Scientist: Which surface of the target does the binder cover?

Colleague: A largely helical face of soluble cytochrome b562 from Vibrio, where aromatic and aliphatic side chains lie among many lysines and a few arginines. Every structure and binding effect we discuss is computed, and none is measured.

Scientist: The target sequence is: MKKIIPIAALVMSAQVFASDFDLKATMKQMKMEFKQAAQAEEITDMQSALLNLSELIEQSKRGDYPPEKYDLYQEGFNKLSVAIDSVEAKLDAGDLNAAKAELKMVDDLRVEYHDKRNPSIWSKIFG

The starting design, a 65-residue minibinder with three helices, is: DAEFLEAFADELLDEALEGEDGDFDDDDMEFFFDLFLAAYAKENGKEAAERVLEDFIRRFEERRR

Modelled complex:
């Protein structure tokens, strides 16, 4: 029997995309997926958007942050993951109305804080 | 918890001021700051979240000096 030496001298392509994480671009995608989930009228549409959002959050957790901020970012993104998982669990139970209500509560709080800060301190920086 | 929001906002602010940010604007910053603040409020209450917001604004003004 011939011993076949694997010719795959391993193509060791270090996956460059893992080292080129772009937090700003990732967060713009998270915003899109959150808005799509908030607009969804069917379980599968909301599940798809939340799955994508969860993957983007996991990518953000794996970012190469300064050591002094790493634990804080993990904790913050984990809290967001927990909120998303809670909505997904209601979808898994087939309870779209409960999922929509929980997601709407988070979005309503977000809008409330936007209104309380208007005009924003951010507009002083960007504009 | 409040430290998370401050560190997160500081990171994005530094990138927006120093880097090429093209497509990341104040609407994106507002969206995420408010989203994380809403998650904080859901867990800890709206009064706690309002204190975090006020504390962030105060520290932000101190950095502008």
């Amino acid at each position: 029997m011939k011993k076949i030496i694997p010719i795959a001298a391993l193509v060791m392509s270090a996956q460059v995309f893992a080292s080129d994480f772009d937090l700003k671009a990732t967060m713009k995608q998270m915003k899109m997926e959150f808005k799509q989930a908030a607009q969804a009228e069917e379980i599968t549409d909301m599940q798809s958007a939340l799955l994508n959002l969860s993957e983007l959050i996991e990518q953000s957790k794996r970012g190469d942050y300064p050591p002094e901020k790493y634990d804080l970012y993990q904790e913050g993104f984990n809290k967001l993951s927990v909120a998303i998982d809670s909505v997904e669990a209601k979808l898994d139970a087939g309870d779209l109305n409960a999922a929509k209500a929980e997601l709407k509560m988070v979005d309503d709080l977000r809008v409330e804080y936007h209104d309380k800060r208007n005009p924003s301190i951010w507009s002083k920086i960007f504009g | 918890d409040a430290e998370f929001l401050e560190a997160f906002a500081d990171e994005l602010l530094d990138e927006a001021l120093e880097g090429e940010d093209g497509d990341f604007d104040d609407d994106d910053m507002e969206f995420f700051f408010d989203l994380f603040l809403a998650a904080y409020a859901k867990e800890n209450g709206k009064e706690a979240a309002e204190r975090v917001l006020e504390d962030f604004i105060r520290r932000f003004e101190e950095r502008r000096r």

Each round makes substitutions in the best binder so far, the incumbent. Round 1 tries L13M in helix 1 with D28W and F31E in helix 2. Is that a gain, a loss or neutral for binding?

Colleague: A predicted loss, so the start remains the incumbent. Binder L13 rests on target I125, D28 pairs with target K28 and K31, and F31 lies against target K31, F34 and R110. The variant cannot be placed reliably. Giving up both charge pairing and aromatic packing is a plausible cause.

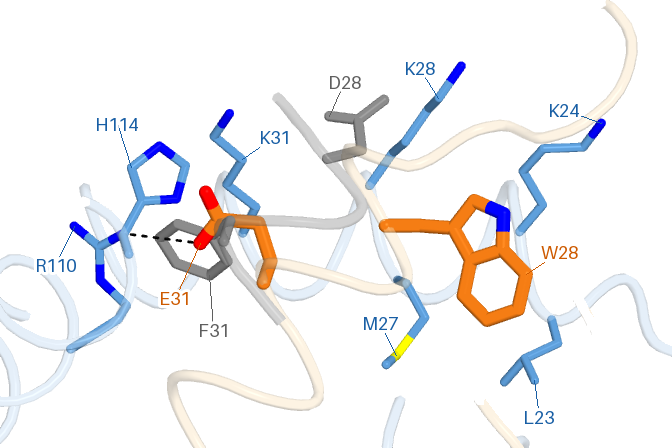
Binder substitutions F31E and D28W, with old side chains gray, new ones orange, and target residues including K28, K31 and R110 blue. The close-ups each come from a single predicted structure, whose polar contacts are dashed; a bond that most other predictions lack is treated as absent in the text.

Scientist: Round 2 tries E3D and F8L in helix 1 with L35I in helix 2. Is the binder likely to be stickier?

Colleague: No, it is predicted to be about the same, and the incumbent stays. Binder D3 reaches target L72, and L8 still meets target Y73. I35 keeps target F34 and R110 but lets go of L80. Both hydrophobic positions stay hydrophobic, which may explain the tolerance.

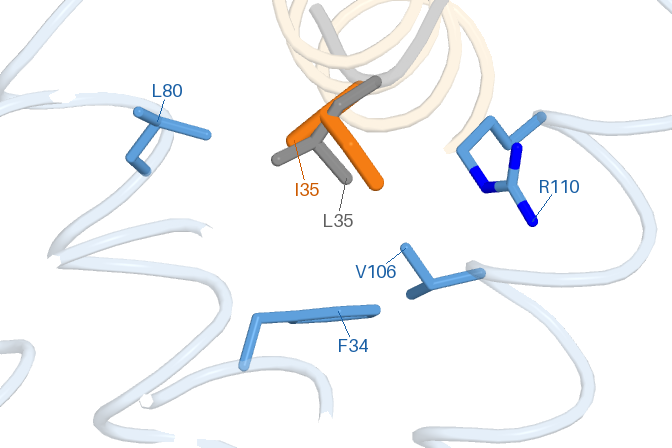
Binder L35I beside target F34, L80, V106 and R110.

Scientist: Round 3 makes M29W and A38K, both in helix 2. What is the predicted consequence?

Colleague: Decline. Neither is kept. Binder M29 touches target W122, while A38 sits against target L109 and R110, and the variant has no dependable bound arrangement. Lysine could crowd that spot and repel the arginine, though the bulky tryptophan may also contribute.

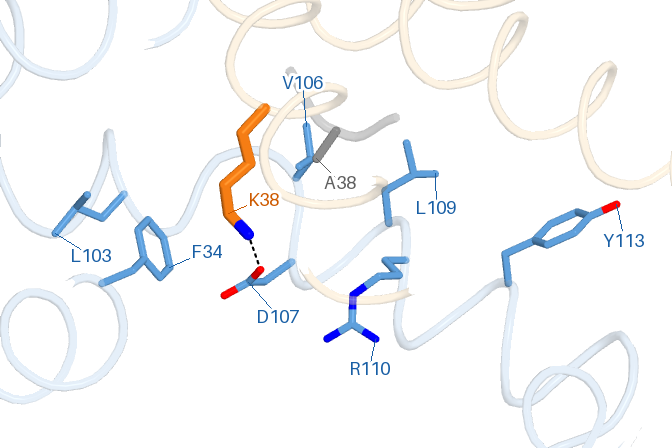
Binder A38K with target V106, L109, R110 and Y113.

Scientist: How would you label round 4, L13N with F56R in helix 3?

Colleague: Neutral in the prediction, so nothing carries forward. Binder position 13 leaves target I125, and position 56 leaves target I121 and W122. Elsewhere, binder E30 gains a salt bridge to target R117. Either that compensates, or the lost hydrophobic contacts contribute little.

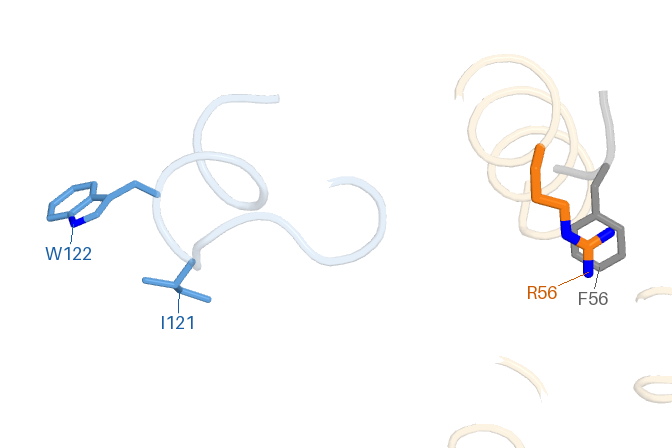
Binder F56R near target I121 and W122.

Scientist: Are F31D and L35E, in round 5, likely to make it stickier?

Colleague: No, the expectation is far less sticky, and both are dropped. Binder F31 and L35 share target F34 and R110, with L35 also reaching target L80. No convincing complex emerges with the acids. Despite the positive charges nearby, this patch seems to need nonpolar cover, and burying carboxylates is costly.

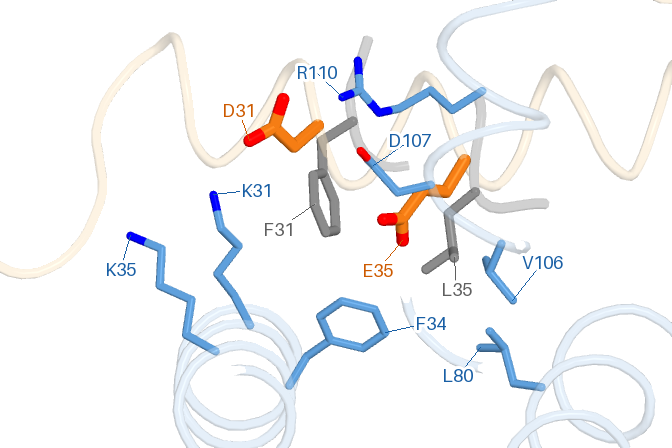
Binder F31D and L35E among target K31, F34, L80 and R110.

Scientist: Give me a verdict on round 6, D25I in the loop after helix 1 together with L35G.

Colleague: Decline, as modelled, leaving the incumbent in place. Binder D25 only grazes target F126, whereas L35 fills the space by target F34, L80 and R110. The variant's placement is uncertain. Glycine removes that side chain and tends to loosen helices, making it the likelier cause.

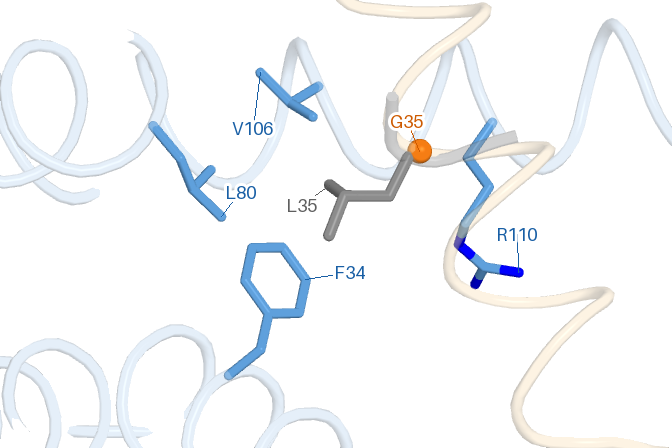
Binder L35G facing target F34, L80 and R110.

Scientist: Round 7 puts F32Y and A38Y into helix 2. Gain, loss or neutral?

Colleague: A computed loss, so neither stays. Binder F32 nestles against target M27, M30 and K31, where an added hydroxyl may lack a partner. At binder position 38, tyrosine may simply be too large, as lysine may be. Without a trustworthy complex, these remain inferences.

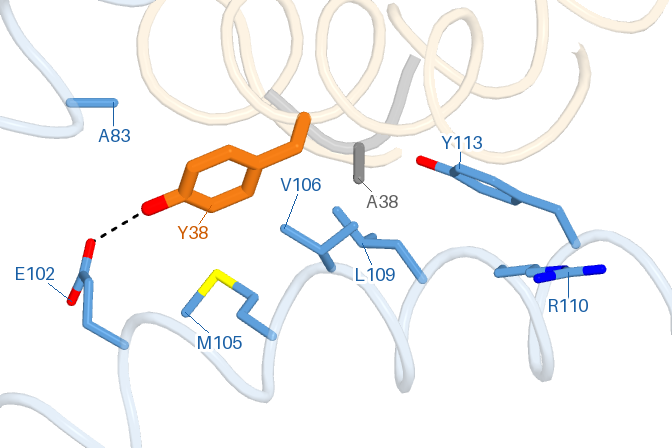
Binder A38Y beside target V106, L109, R110 and Y113.

Scientist: Round 8 combines D1L at the binder's tip with D34E and E43L in helix 2. Stickier?

Colleague: No, predicted binding is about unchanged, and the start holds. Binder L1 just brushes target K79. The longer acid at position 34 moves its salt bridge from target R117 to R110 and hydrogen-bonds to target H114 and W122. Position 43 trades its bridge to target K79 for packing against target V82 and A83. The exchanges may cancel out.

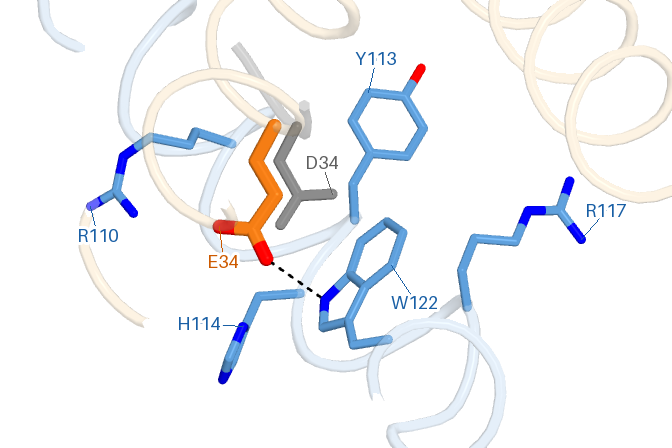
Binder D34E with target R110, H114, R117 and W122.

Scientist: A verdict on round 9, F4W in helix 1 and L53E in helix 3?

Colleague: Improvement, by prediction, and this becomes the incumbent. The larger ring at binder position 4 shifts from target L72 and G76 to E75, G76 and K79. Where binder L53 merely leans on target R117, glutamate forms salt bridges with target K116 and R117. An acid plausibly suits that basic edge, but either substitution could supply the benefit.

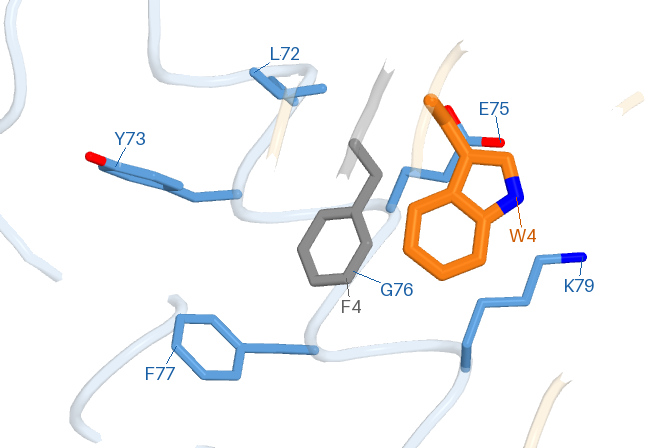
Binder F4W near target L72, E75, G76 and K79.

Scientist: What label does round 10 get, with F31D and F56E?

Colleague: A large predicted loss, so the round 9 design stays. Binder F31 covers target K31, F34, K35 and R110, and F56 meets target W122. The variant finds no reliable fit. Every variant with an acid at position 31 fares worse, which suggests the ring matters, although that substitution never comes alone.

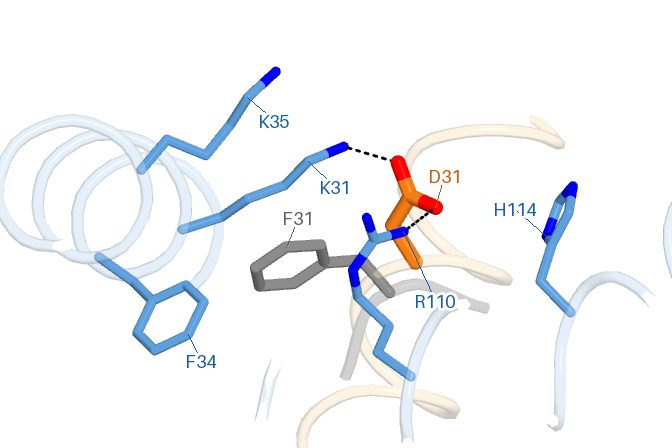
Binder F31D against target K31, F34, K35 and R110.

Scientist: Round 11 pairs D23E in the loop with F32E. Is that likely to be stickier?

Colleague: No, it is modelled as less sticky and set aside. Binder position 23 loses its faint touch on target K24 and K28. E32 keeps target M27 and hydrogen-bonds to the backbone of target K31, but loses M30. A carboxylate is probably a poor replacement for a ring beside methionines.

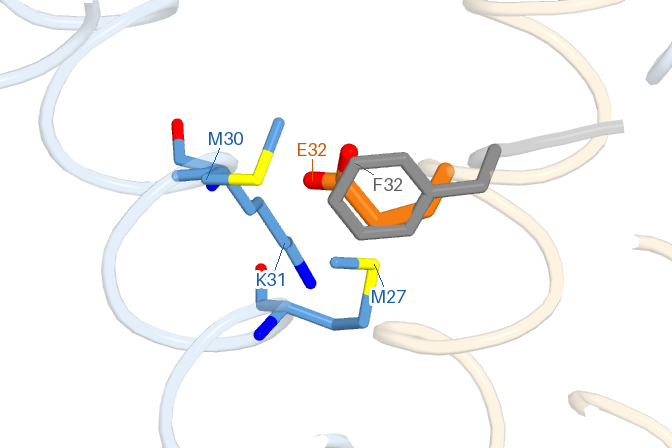
Binder F32E with target M27, M30 and K31.

Scientist: Round 12 changes each helix, with A7E, D28E and E50D. In a word?

Colleague: Improvement is the prediction, and all three carry forward. Binder position 7 still touches target L72. E28 keeps the salt bridge to target K31 but only rests against K28. The shorter D50 hydrogen-bonds to target Y113, which E50 hardly reaches. That bond may help, though its effect is not isolated.

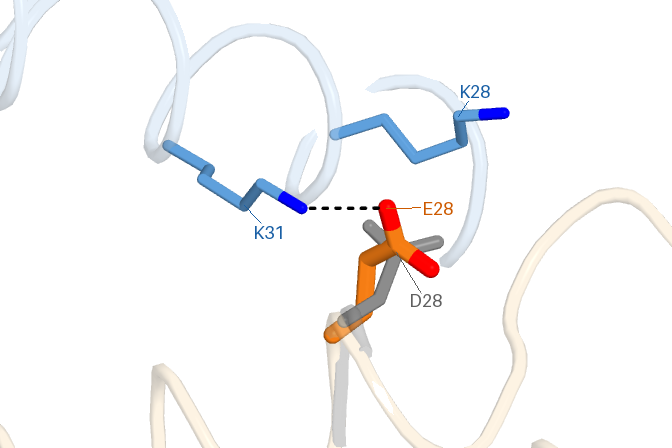
Binder D28E beside target K28 and K31.

Scientist: Round 13 makes E28D and A39I in helix 2. Gain, loss or neutral?

Colleague: A predicted gain, giving a new incumbent. Binder D28 again pairs with both target K28 and K31. I39 reaches target L80 and A83, where alanine makes no lasting contact, so it may fill a hydrophobic gap. Both directions of the swap at position 28 occur in improved designs, so the better acid remains unsettled.

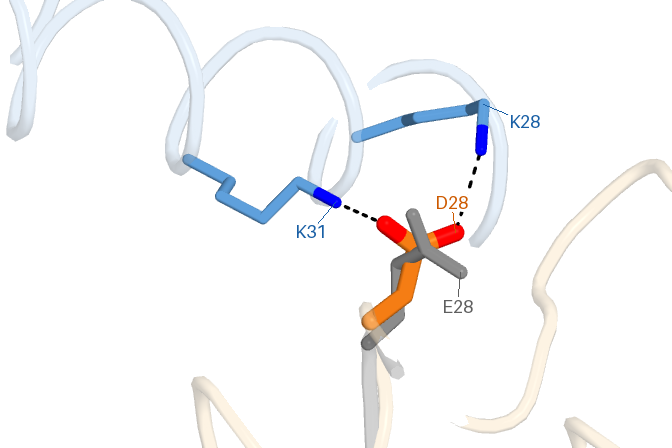
Binder E28D beside target K28 and K31.

Scientist: Does round 14, with D1S plus M29A and F36L in helix 2, make it stickier?

Colleague: Yes, it is expected to, and it takes over as incumbent. Binder position 1 still has no steady contact. A29 keeps target W122 but loses F126, and L36 keeps target L80 but loses G76. Binder F32 now reaches target L80 too. Smaller side chains might let the helix settle better, but the contacts do not clearly explain the gain.

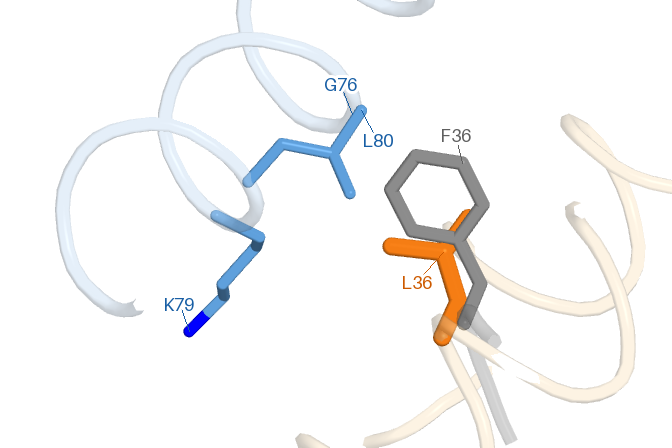
Binder F36L near target G76, K79 and L80.

Scientist: And a verdict on round 15, F8L with D26P at the start of helix 2?

Colleague: Improvement, as computed, and both are kept. Binder L8 holds target L72 and Y73 but leaves G76, while P26 touches target F126 as aspartate does. Binder E15 gains a salt bridge to target K69, and G19 a backbone hydrogen bond to target K24. Proline often suits a helix's first turn and may steady the adjoining loop. F8L also appears in neutral round 2, but in different company, so credit stays open.

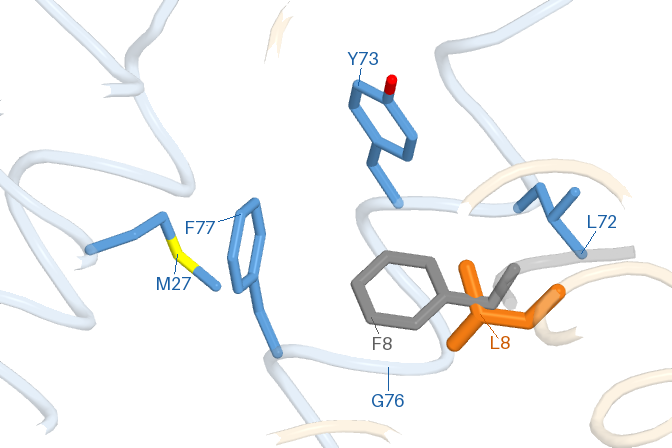
Binder F8L with target L72, Y73 and G76.

Scientist: How do you label round 16, P26D and D50E?

Colleague: A large predicted loss, so the incumbent stands. Binder position 26 still meets target F126, but E50 loses the hydrogen bond to target Y113, and binder E15 loses its bridge to target K69. Proline's rigidity, the shorter acid's geometry or both may matter.

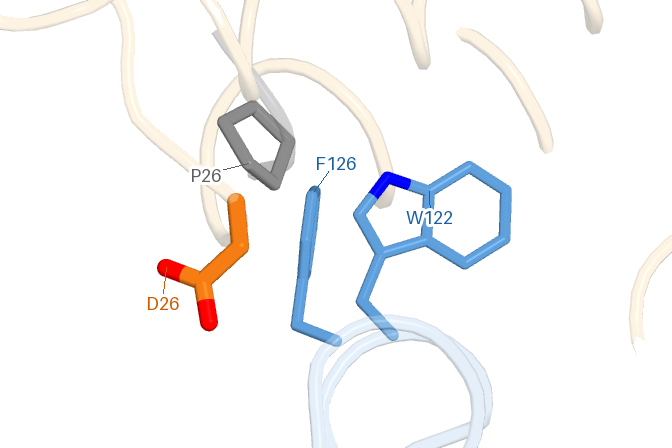
Binder P26D near target W122 and F126.

Scientist: Which design is best overall?

Colleague: The round 15 design, predicted to bind far better than the start, with a confidently modelled interface. It carries F4W, A7E, F8L, D26P, M29A, F36L, A39I, E50D and L53E, plus D1S at the tip. Its sequence is: SAEWLEELADELLDEALEGEDGDFDPDDAEFFFDLLLAIYAKENGKEAADRVEEDFIRRFEERRR

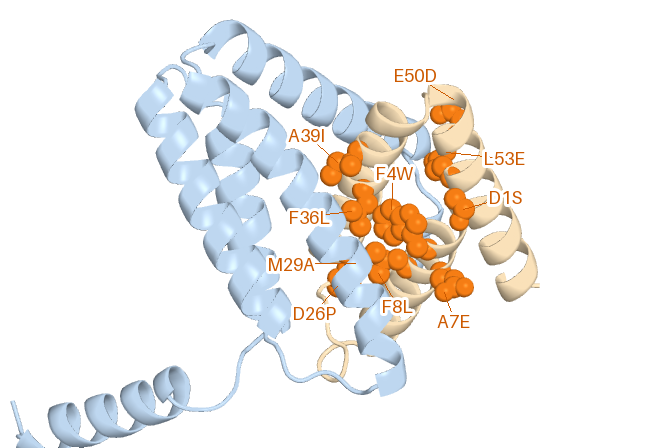
The whole final complex, with the target pale blue, the binder pale orange and side chains that differ from the start as orange spheres.

Scientist: So what does this target want from a binder?

Colleague: The predictions favor a hydrophobic centre on binder helix 2: F31 and L35 over target F34 and R110, F32 against target M27 and M30, and L36 and I39 on target L80. Alanine appears to suit position 38, and proline the helix's start.

Around that centre, they favor binder acids facing target bases: D28 with K28 and K31, D34 with R117, and E53 with K116 and R117. The best design also sets binder D50 against target Y113 and binder W4 against target E75 and K79.

They disfavor acids at binder positions 31, 32 and 35, glycine at 35, bulky residues at 38, and undoing P26 and D50 together. Since the substitutions come in groups, each single-position preference is an inference.